Mutations in a minibinder against a bacterial HMA domain-containing protein

Sequence of the target, a bacterial HMA domain-containing protein: MFKRIFILQTIMFTSFISACKQNQNECVYEGLKYECGVLVLSVAKEYVESAELADFSKVNSGYLRLVDPELGRVIIEFDKNIESNLLKSHIQALSSIKGVKRVHYLPASQVD

Sequence of the starting minibinder: SAEKLRKKLLKIFKRYFKKLKKQVKKDGEKNILAPAVHEAHQMLEVFKAFLPDDEFKKLVEEVDKEIDKFEKWLKENQ

Co-folded model of the target and the binder:
Amino acid sequence: MFKRIFILQTIMFTSFISACKQNQNECVYEGLKYECGVLVLSVAKEYVESAELADFSKVNSGYLRLVDPELGRVIIEFDKNIESNLLKSHIQALSSIKGVKRVHYLPASQVD
Amino acid sequence: SAEKLRKKLLKIFKRYFKKLKKQVKKDGEKNILAPAVHEAHQMLEVFKAFLPDDEFKKLVEEVDKEIDKFEKWLKENQ
């Protein structure tokens, strides 16, 4: 009796947690699934820690989630509810910063 | 040797991009750059554990060149 009740409670609890975790972080940009409000930059090694990138993030309420000089990678997180046109304009502006090679969305992971 | 391993790992990236080019030719999907760059960086994070730091840095530079070539190829095949 306890064994069956415990199993049902565990399964139901796990299912609810998984469902809640999945529905807040996926957005569709240009027909593909990405993390909402997140941009990934490929940056020349000597520019990864530039003041211009930090200032852009600060001015536009972005959070520098990752600054990786070894990979030349910067991840900037904006408000997850940011308008898609504004996020696209951030891509254009960031692409103009010295040392920035590419700016693109962060693919959403397939999570259970 | 570490250099021999780095060259083998680089071949994995070159094969990956060759496969992506075939996929683009088959289905015409242009919005593949972001997933491709992301996957390449995830592979680098895994491979970091297998190389001395100086060889890993060389691998990163070589893979970045392969990404640049792939991006150029995508633009030329629009």

All structures and effects on binding described here are computed, not measured.

1. What happens when the starting design takes A34L and D64Y? The variant scores far below the start, which remains the baseline. In the starting binder, Ala34 on helix 2 rests against target His104, and Asp64 on helix 3 forms salt bridges with target Lys101 and Arg102. The variant cannot be placed reliably on the target. Leucine may crowd a tight spot and tyrosine gives up a negative charge, but the trial does not separate these effects.

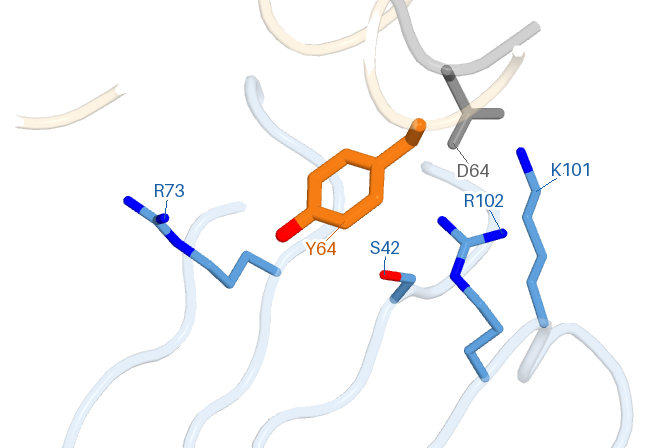
D64Y is shown with the old side chain in gray, the new one in orange, and target Ser42, Arg73, Lys101 and Arg102 in blue. Each close-up shows one of several predicted models, with close polar atoms joined by dashes; the description keeps to bonds found in a majority of the models.

2. How does H41D, on helix 2, fare alone? It scores above the baseline and is carried forward. The binder's His41 lies against target Arg73, and aspartate keeps that contact while adding a salt bridge. The gain probably comes from giving the positively charged arginine a negative partner in place of a mostly neutral ring.

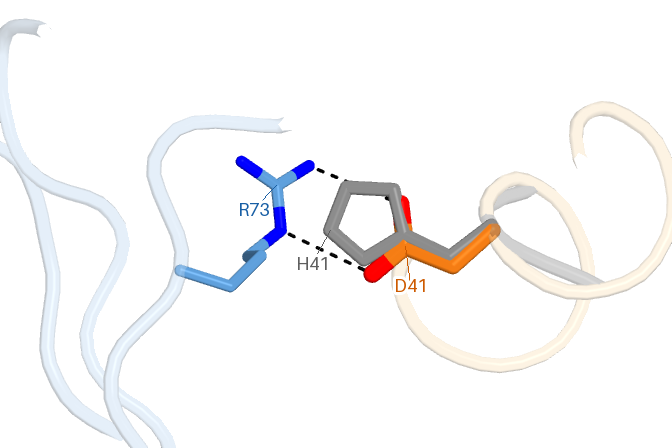
H41D is shown beside target Arg73, with the old binder laid onto the new pose.

3. What follows from combining D27N with D41L? The pair scores far below the baseline and is dropped. Binder Asp27, on helix 1, has no lasting contact with the target, whereas Asp41 holds the salt bridge to target Arg73. No dependable pose emerges for the variant. Leucine cannot pair with a charge, making D41L the likelier cause, although D27N is not tested alone.

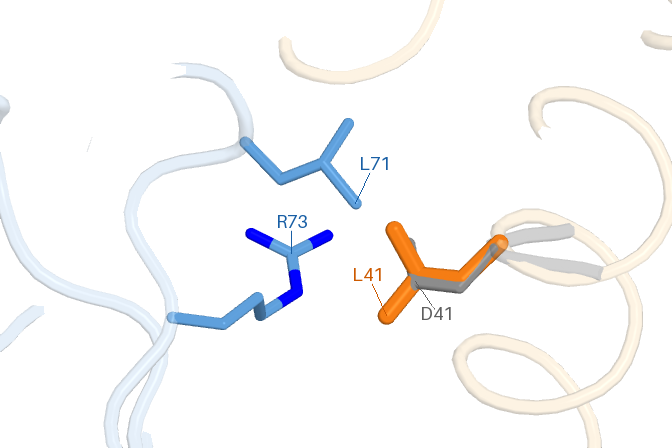
D41L is overlaid on the earlier pose, near target Leu71 and Arg73.

4. Where do Y16F and E39G leave the design? They leave it scoring above the baseline, and both are kept. The first removes a hydroxyl group from binder helix 1, and the second removes an acidic side chain from helix 2. Neither position touches the target consistently before or after, so the contacts do not explain the gain, and neither mutation can take the credit alone.

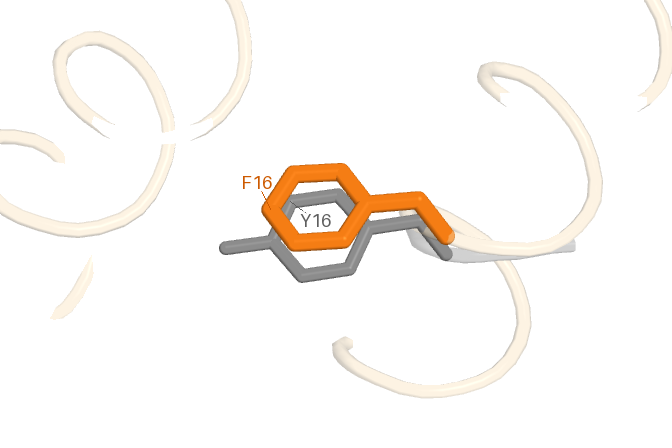
Y16F is shown with no target residue close enough to be drawn.

5. How does the binder respond to D41V with I67M? It scores far below the baseline, which stands. Binder Asp41 pairs with target Arg73, while Ile67 on helix 3 only grazes target Arg73 and Arg102. With both replaced, the binder's placement is uncertain. Valine has no charge to offer the arginine and is a poor helix former, which could explain the drop, though methionine may contribute.

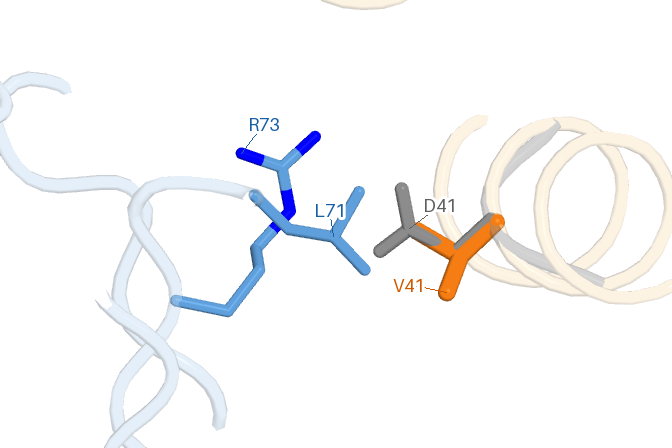
D41V appears on the earlier pose with target Leu71 and Arg73.

6. What does the single mutation D68L do? The result scores far below the baseline, so the aspartate stays. Binder Asp68, on helix 3, forms a salt bridge with target Arg102, and the leucine variant has no trustworthy pose. Here the loss belongs to one mutation. It suggests that this basic part of the target needs a charge partner, which a hydrocarbon side chain cannot supply.

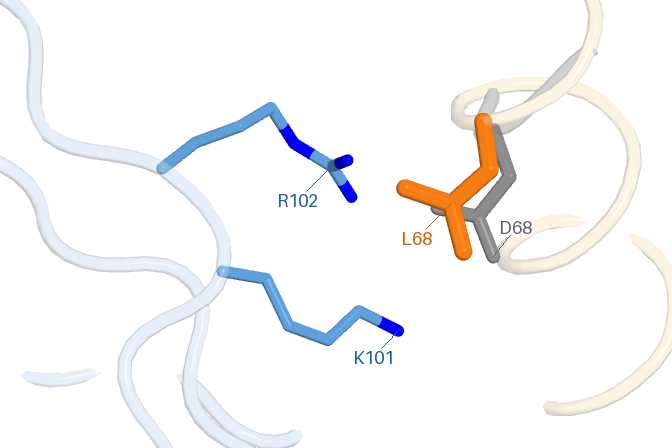
D68L is laid onto the earlier pose beside target Lys101 and Arg102.

7. How do V37E and E71N compare with the baseline? Together they score below it and are set aside. On helix 2, binder Val37 sits against target His104. Glutamate keeps that contact, hydrogen bonds to target Ser42 and His104, and forms salt bridges with Arg73 and Arg102. On helix 3, binder Glu71 both packs and pairs with target Arg102, which asparagine hardly reaches. The binder shifts, bringing its Ile67 against that arginine. The lost bridge, or the cost of partly burying a new charge, may outweigh the added contacts.

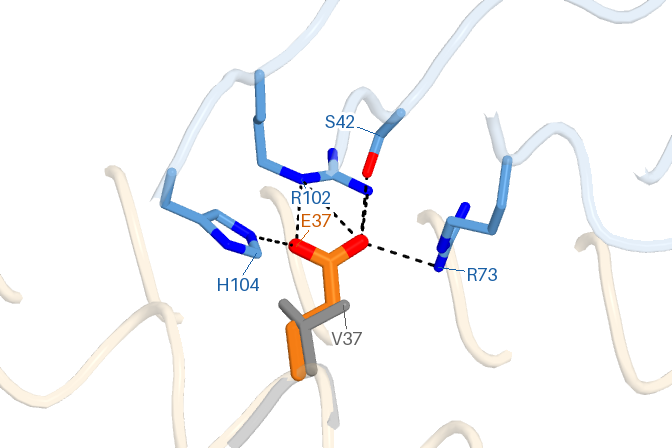
V37E is shown among target Ser42, Arg73, Arg102 and His104.

8. What comes of two charge reversals, E45K and E71K? The variant scores far below the baseline, and neither is kept. Binder Glu45, on helix 2, lies near the like charge of the target's Asp68, so lysine might seem suitable there. Binder Glu71, however, pairs with target Arg102, which lysine would be expected to repel. That repulsion is a plausible cause, but the prediction gives no reliable arrangement in which to check it.

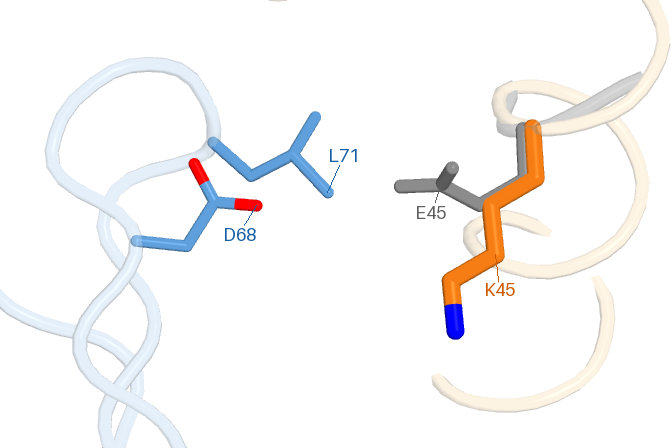
E45K is superimposed on the earlier pose near target Asp68 and Leu71.

9. What is the effect of V60L together with D68L? This pair scores far below the baseline and is discarded. On helix 3, binder Val60 makes a hydrophobic contact with target Leu71, and binder Asp68 bridges to target Arg102. The variant has no well-defined position on the target. Since D68L does similar damage alone, the trial says little about leucine at position 60.

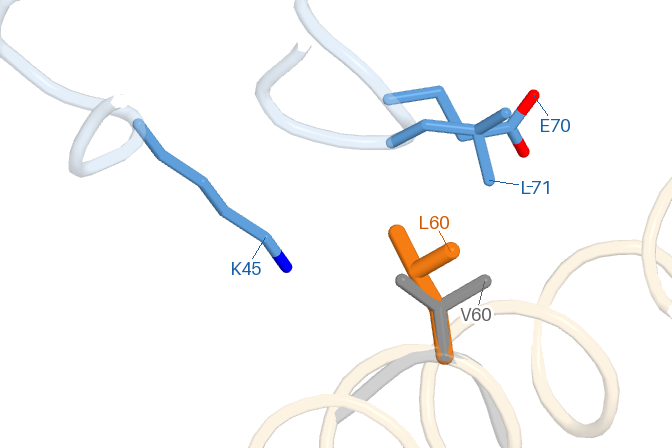
V60L is placed on the earlier pose with target Lys45, Glu70 and Leu71.

10. How does the design fare with D68Y? It scores far below the baseline, which is unchanged. Binder Asp68 again loses the charge that pairs it with target Arg102, and no convincing complex is predicted. Tyrosine can form hydrogen bonds and stack against arginine, yet it shares leucine's outcome. The missing carboxylate is the simplest explanation for both.

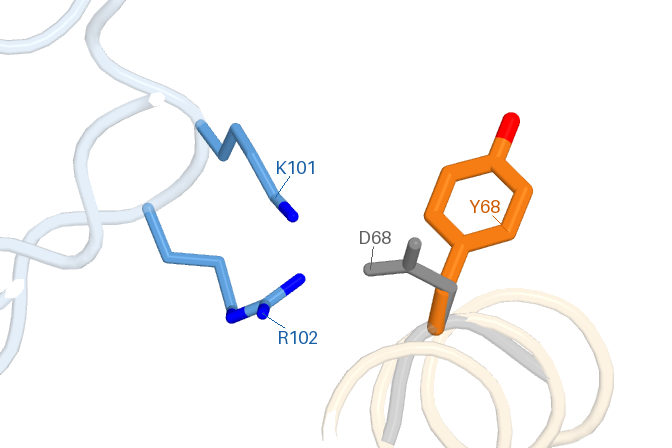
D68Y is overlaid on the earlier pose next to target Lys101 and Arg102.

11. What do H38S and F56Y do in combination? They score below the baseline and are not retained. Binder His38 on helix 2 touches target Pro107, and binder Phe56 on helix 3 leans on target Glu70. Both replacements keep those partners, while the pose moves and binder Glu45 leaves the vicinity of target Asp68. Easing that repulsion would be expected to help, so the contacts offer no clear reason for the decline.

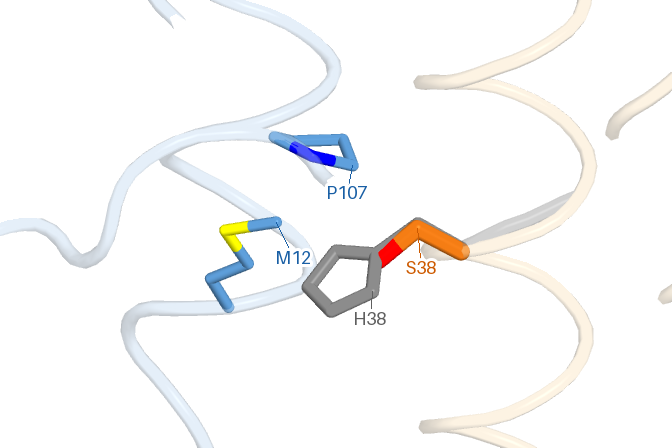
H38S is shown with target Met12 and Pro107, the old binder laid onto the new pose.

12. Where does a design with A34L and I67A land? It scores far below the baseline, so both original residues stay. Binder Ala34 fits against target His104, while binder Ile67 only brushes target Arg73 and Arg102. How the variant would sit is unresolved. Both trials containing A34L go badly, hinting that position 34 has little room, but each includes a second mutation that could be responsible.

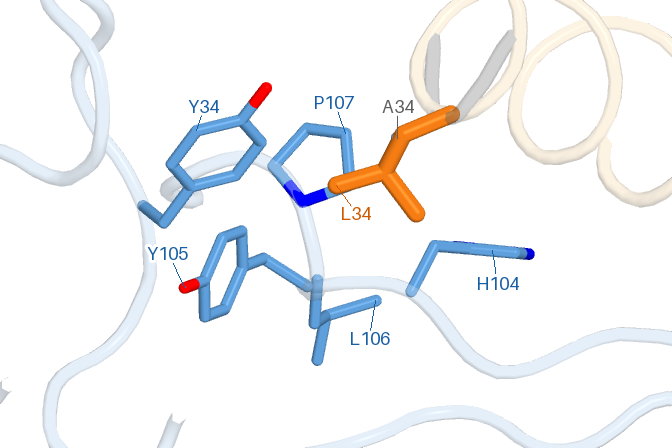
A34L appears on the earlier pose among target Tyr34, His104, Tyr105, Leu106 and Pro107.

13. What results from the conservative pair D41E and I67L? The variant scores far below the baseline and is dropped. Binder Asp41 bridges to target Arg73, and binder Ile67 has only glancing contact with target Arg73 and Arg102. After the mutations, no pose can be trusted. Glutamate preserves the charge but adds a methylene group, so reach may matter at position 41, although leucine's different branching at 67 could also contribute.

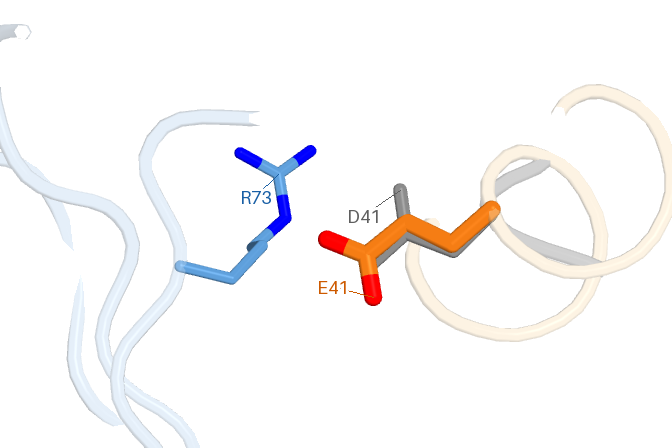
D41E is laid onto the earlier pose beside target Arg73.

14. How do E45L and D64E perform together? They score above the baseline, and both are carried forward. Binder Leu45 lightly touches target Leu71 and removes the negative charge that sits near target Asp68. Binder Asp64 by now only skims target Arg73 and Lys101, whereas the longer glutamate forms salt bridges with Arg73, Lys101 and Arg102. Less repulsion and better reach are both plausible benefits, and this trial cannot divide the credit.

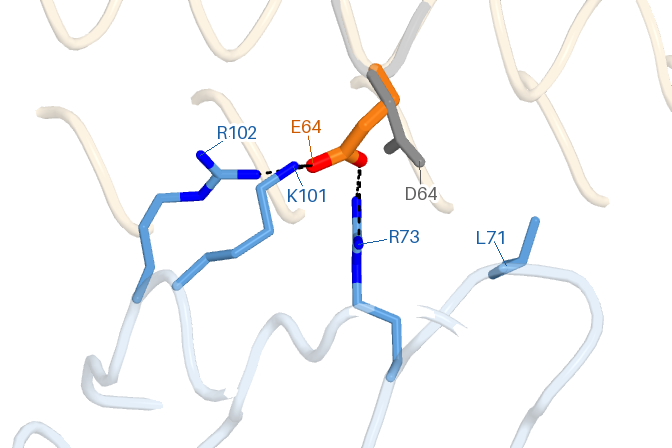
D64E is shown with target Leu71, Arg73, Lys101 and Arg102.

15. What happens when D41H restores the starting histidine? The design scores far below the baseline, and Asp41 is retained. Histidine lies against target Arg73 without the salt bridge. The binder moves: its Leu45 settles onto target Leu71, but its Ala34 leaves target Tyr34 and its Glu64 loses the bridge to target Arg73. This single mutation agrees with trial 2 and suggests that Asp41 also helps align contacts elsewhere.

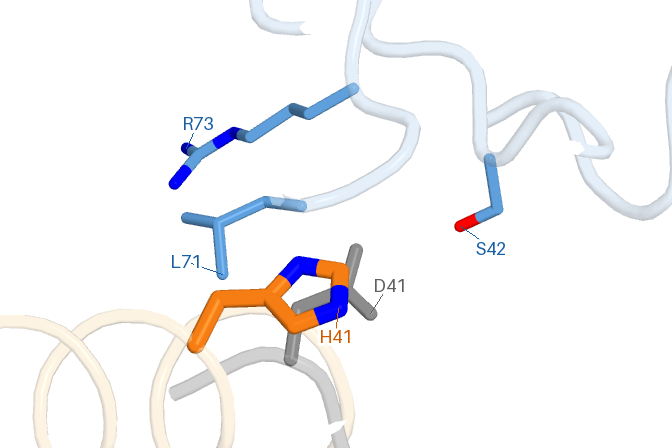
D41H is shown near target Ser42, Leu71 and Arg73.

16. What does exchanging the two acids, through D41E and E64D, produce? The variant scores far below the baseline and is not adopted. Binder Glu41 still bridges to target Arg73 and also packs against it, but binder Asp64 pairs only with target Lys101 and Arg102, losing Arg73. In the altered pose, binder Leu45 and Phe56 gain packing against target Leu71, while binder Asp53 approaches the like charge of target Glu70 and binder Asp68 loses its bridge to target Lys101. Net charge is unchanged, so the placement of the acids appears to matter, though neither mutation is isolated.

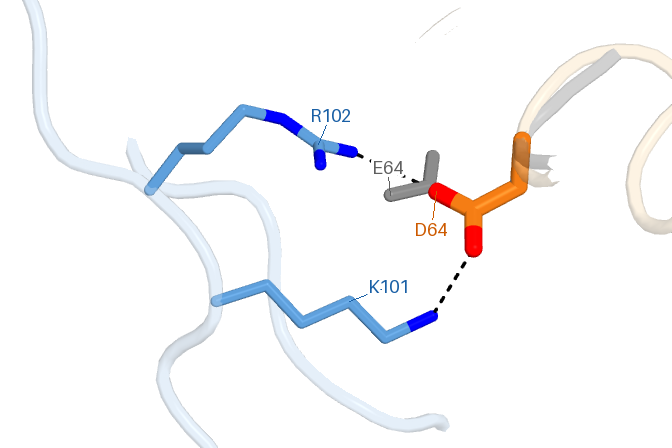
E64D is shown with target Lys101 and Arg102, the old binder laid onto the new pose.

The best design comes from trial 14 and carries Y16F, E39G, H41D, E45L and D64E. It scores far above the start, and its interface is predicted with confidence.

Its sequence is: SAEKLRKKLLKIFKRFFKKLKKQVKKDGEKNILAPAVHGADQMLLVFKAFLPDDEFKKLVEEVEKEIDKFEKWLKENQ

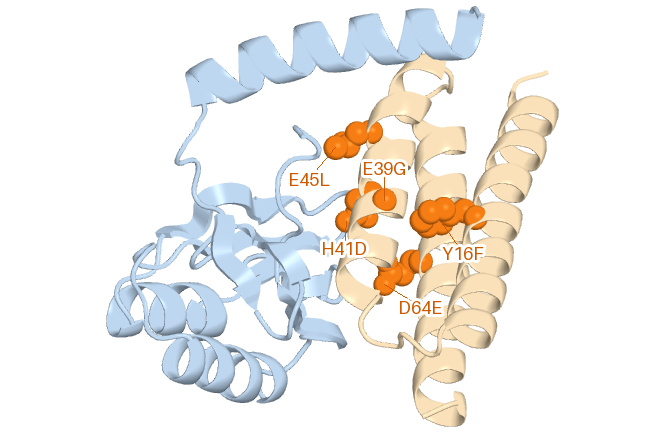
The final complex is shown with the target in pale blue, the binder in pale orange, and side chains that differ from the start as orange spheres.

Against this target, the predictions favor well-placed acids facing the basic strand residues Arg73, Lys101 and Arg102. The best-supported choices are binder Asp41, paired with Arg73, and binder Asp68, paired with Lys101 and Arg102, because single mutations at either position cost heavily. Binder Glu64 reaches all three basic residues and binder Glu71 pairs with Arg102, though their support comes from paired mutations.

Around these charges, the favored binder keeps a small Ala34 against target Tyr34 and His104, Val37 against His104, and His38 against Pro107. Its hydrophobic Leu44 and Val60 cover target Leu71, and its Leu33 and Ile67 lie along target Arg102. Binder Lys48 pairs with target Glu70, where binder Phe56 also rests, and the binder's loop residue Asn31 hydrogen bonds to the backbone of target Glu30. An uncharged side chain at binder position 45 appears to suit the nearby target Asp68.

The predictions argue most clearly against removing the negative charge at binder positions 41 or 68. More tentatively, they disfavor lengthening the acid at 41, shortening it at 64, neutralizing or reversing it at 71, and adding bulk at 34. Added contacts do not ensure stronger predicted binding when they come with a shifted pose and the loss of existing salt bridges.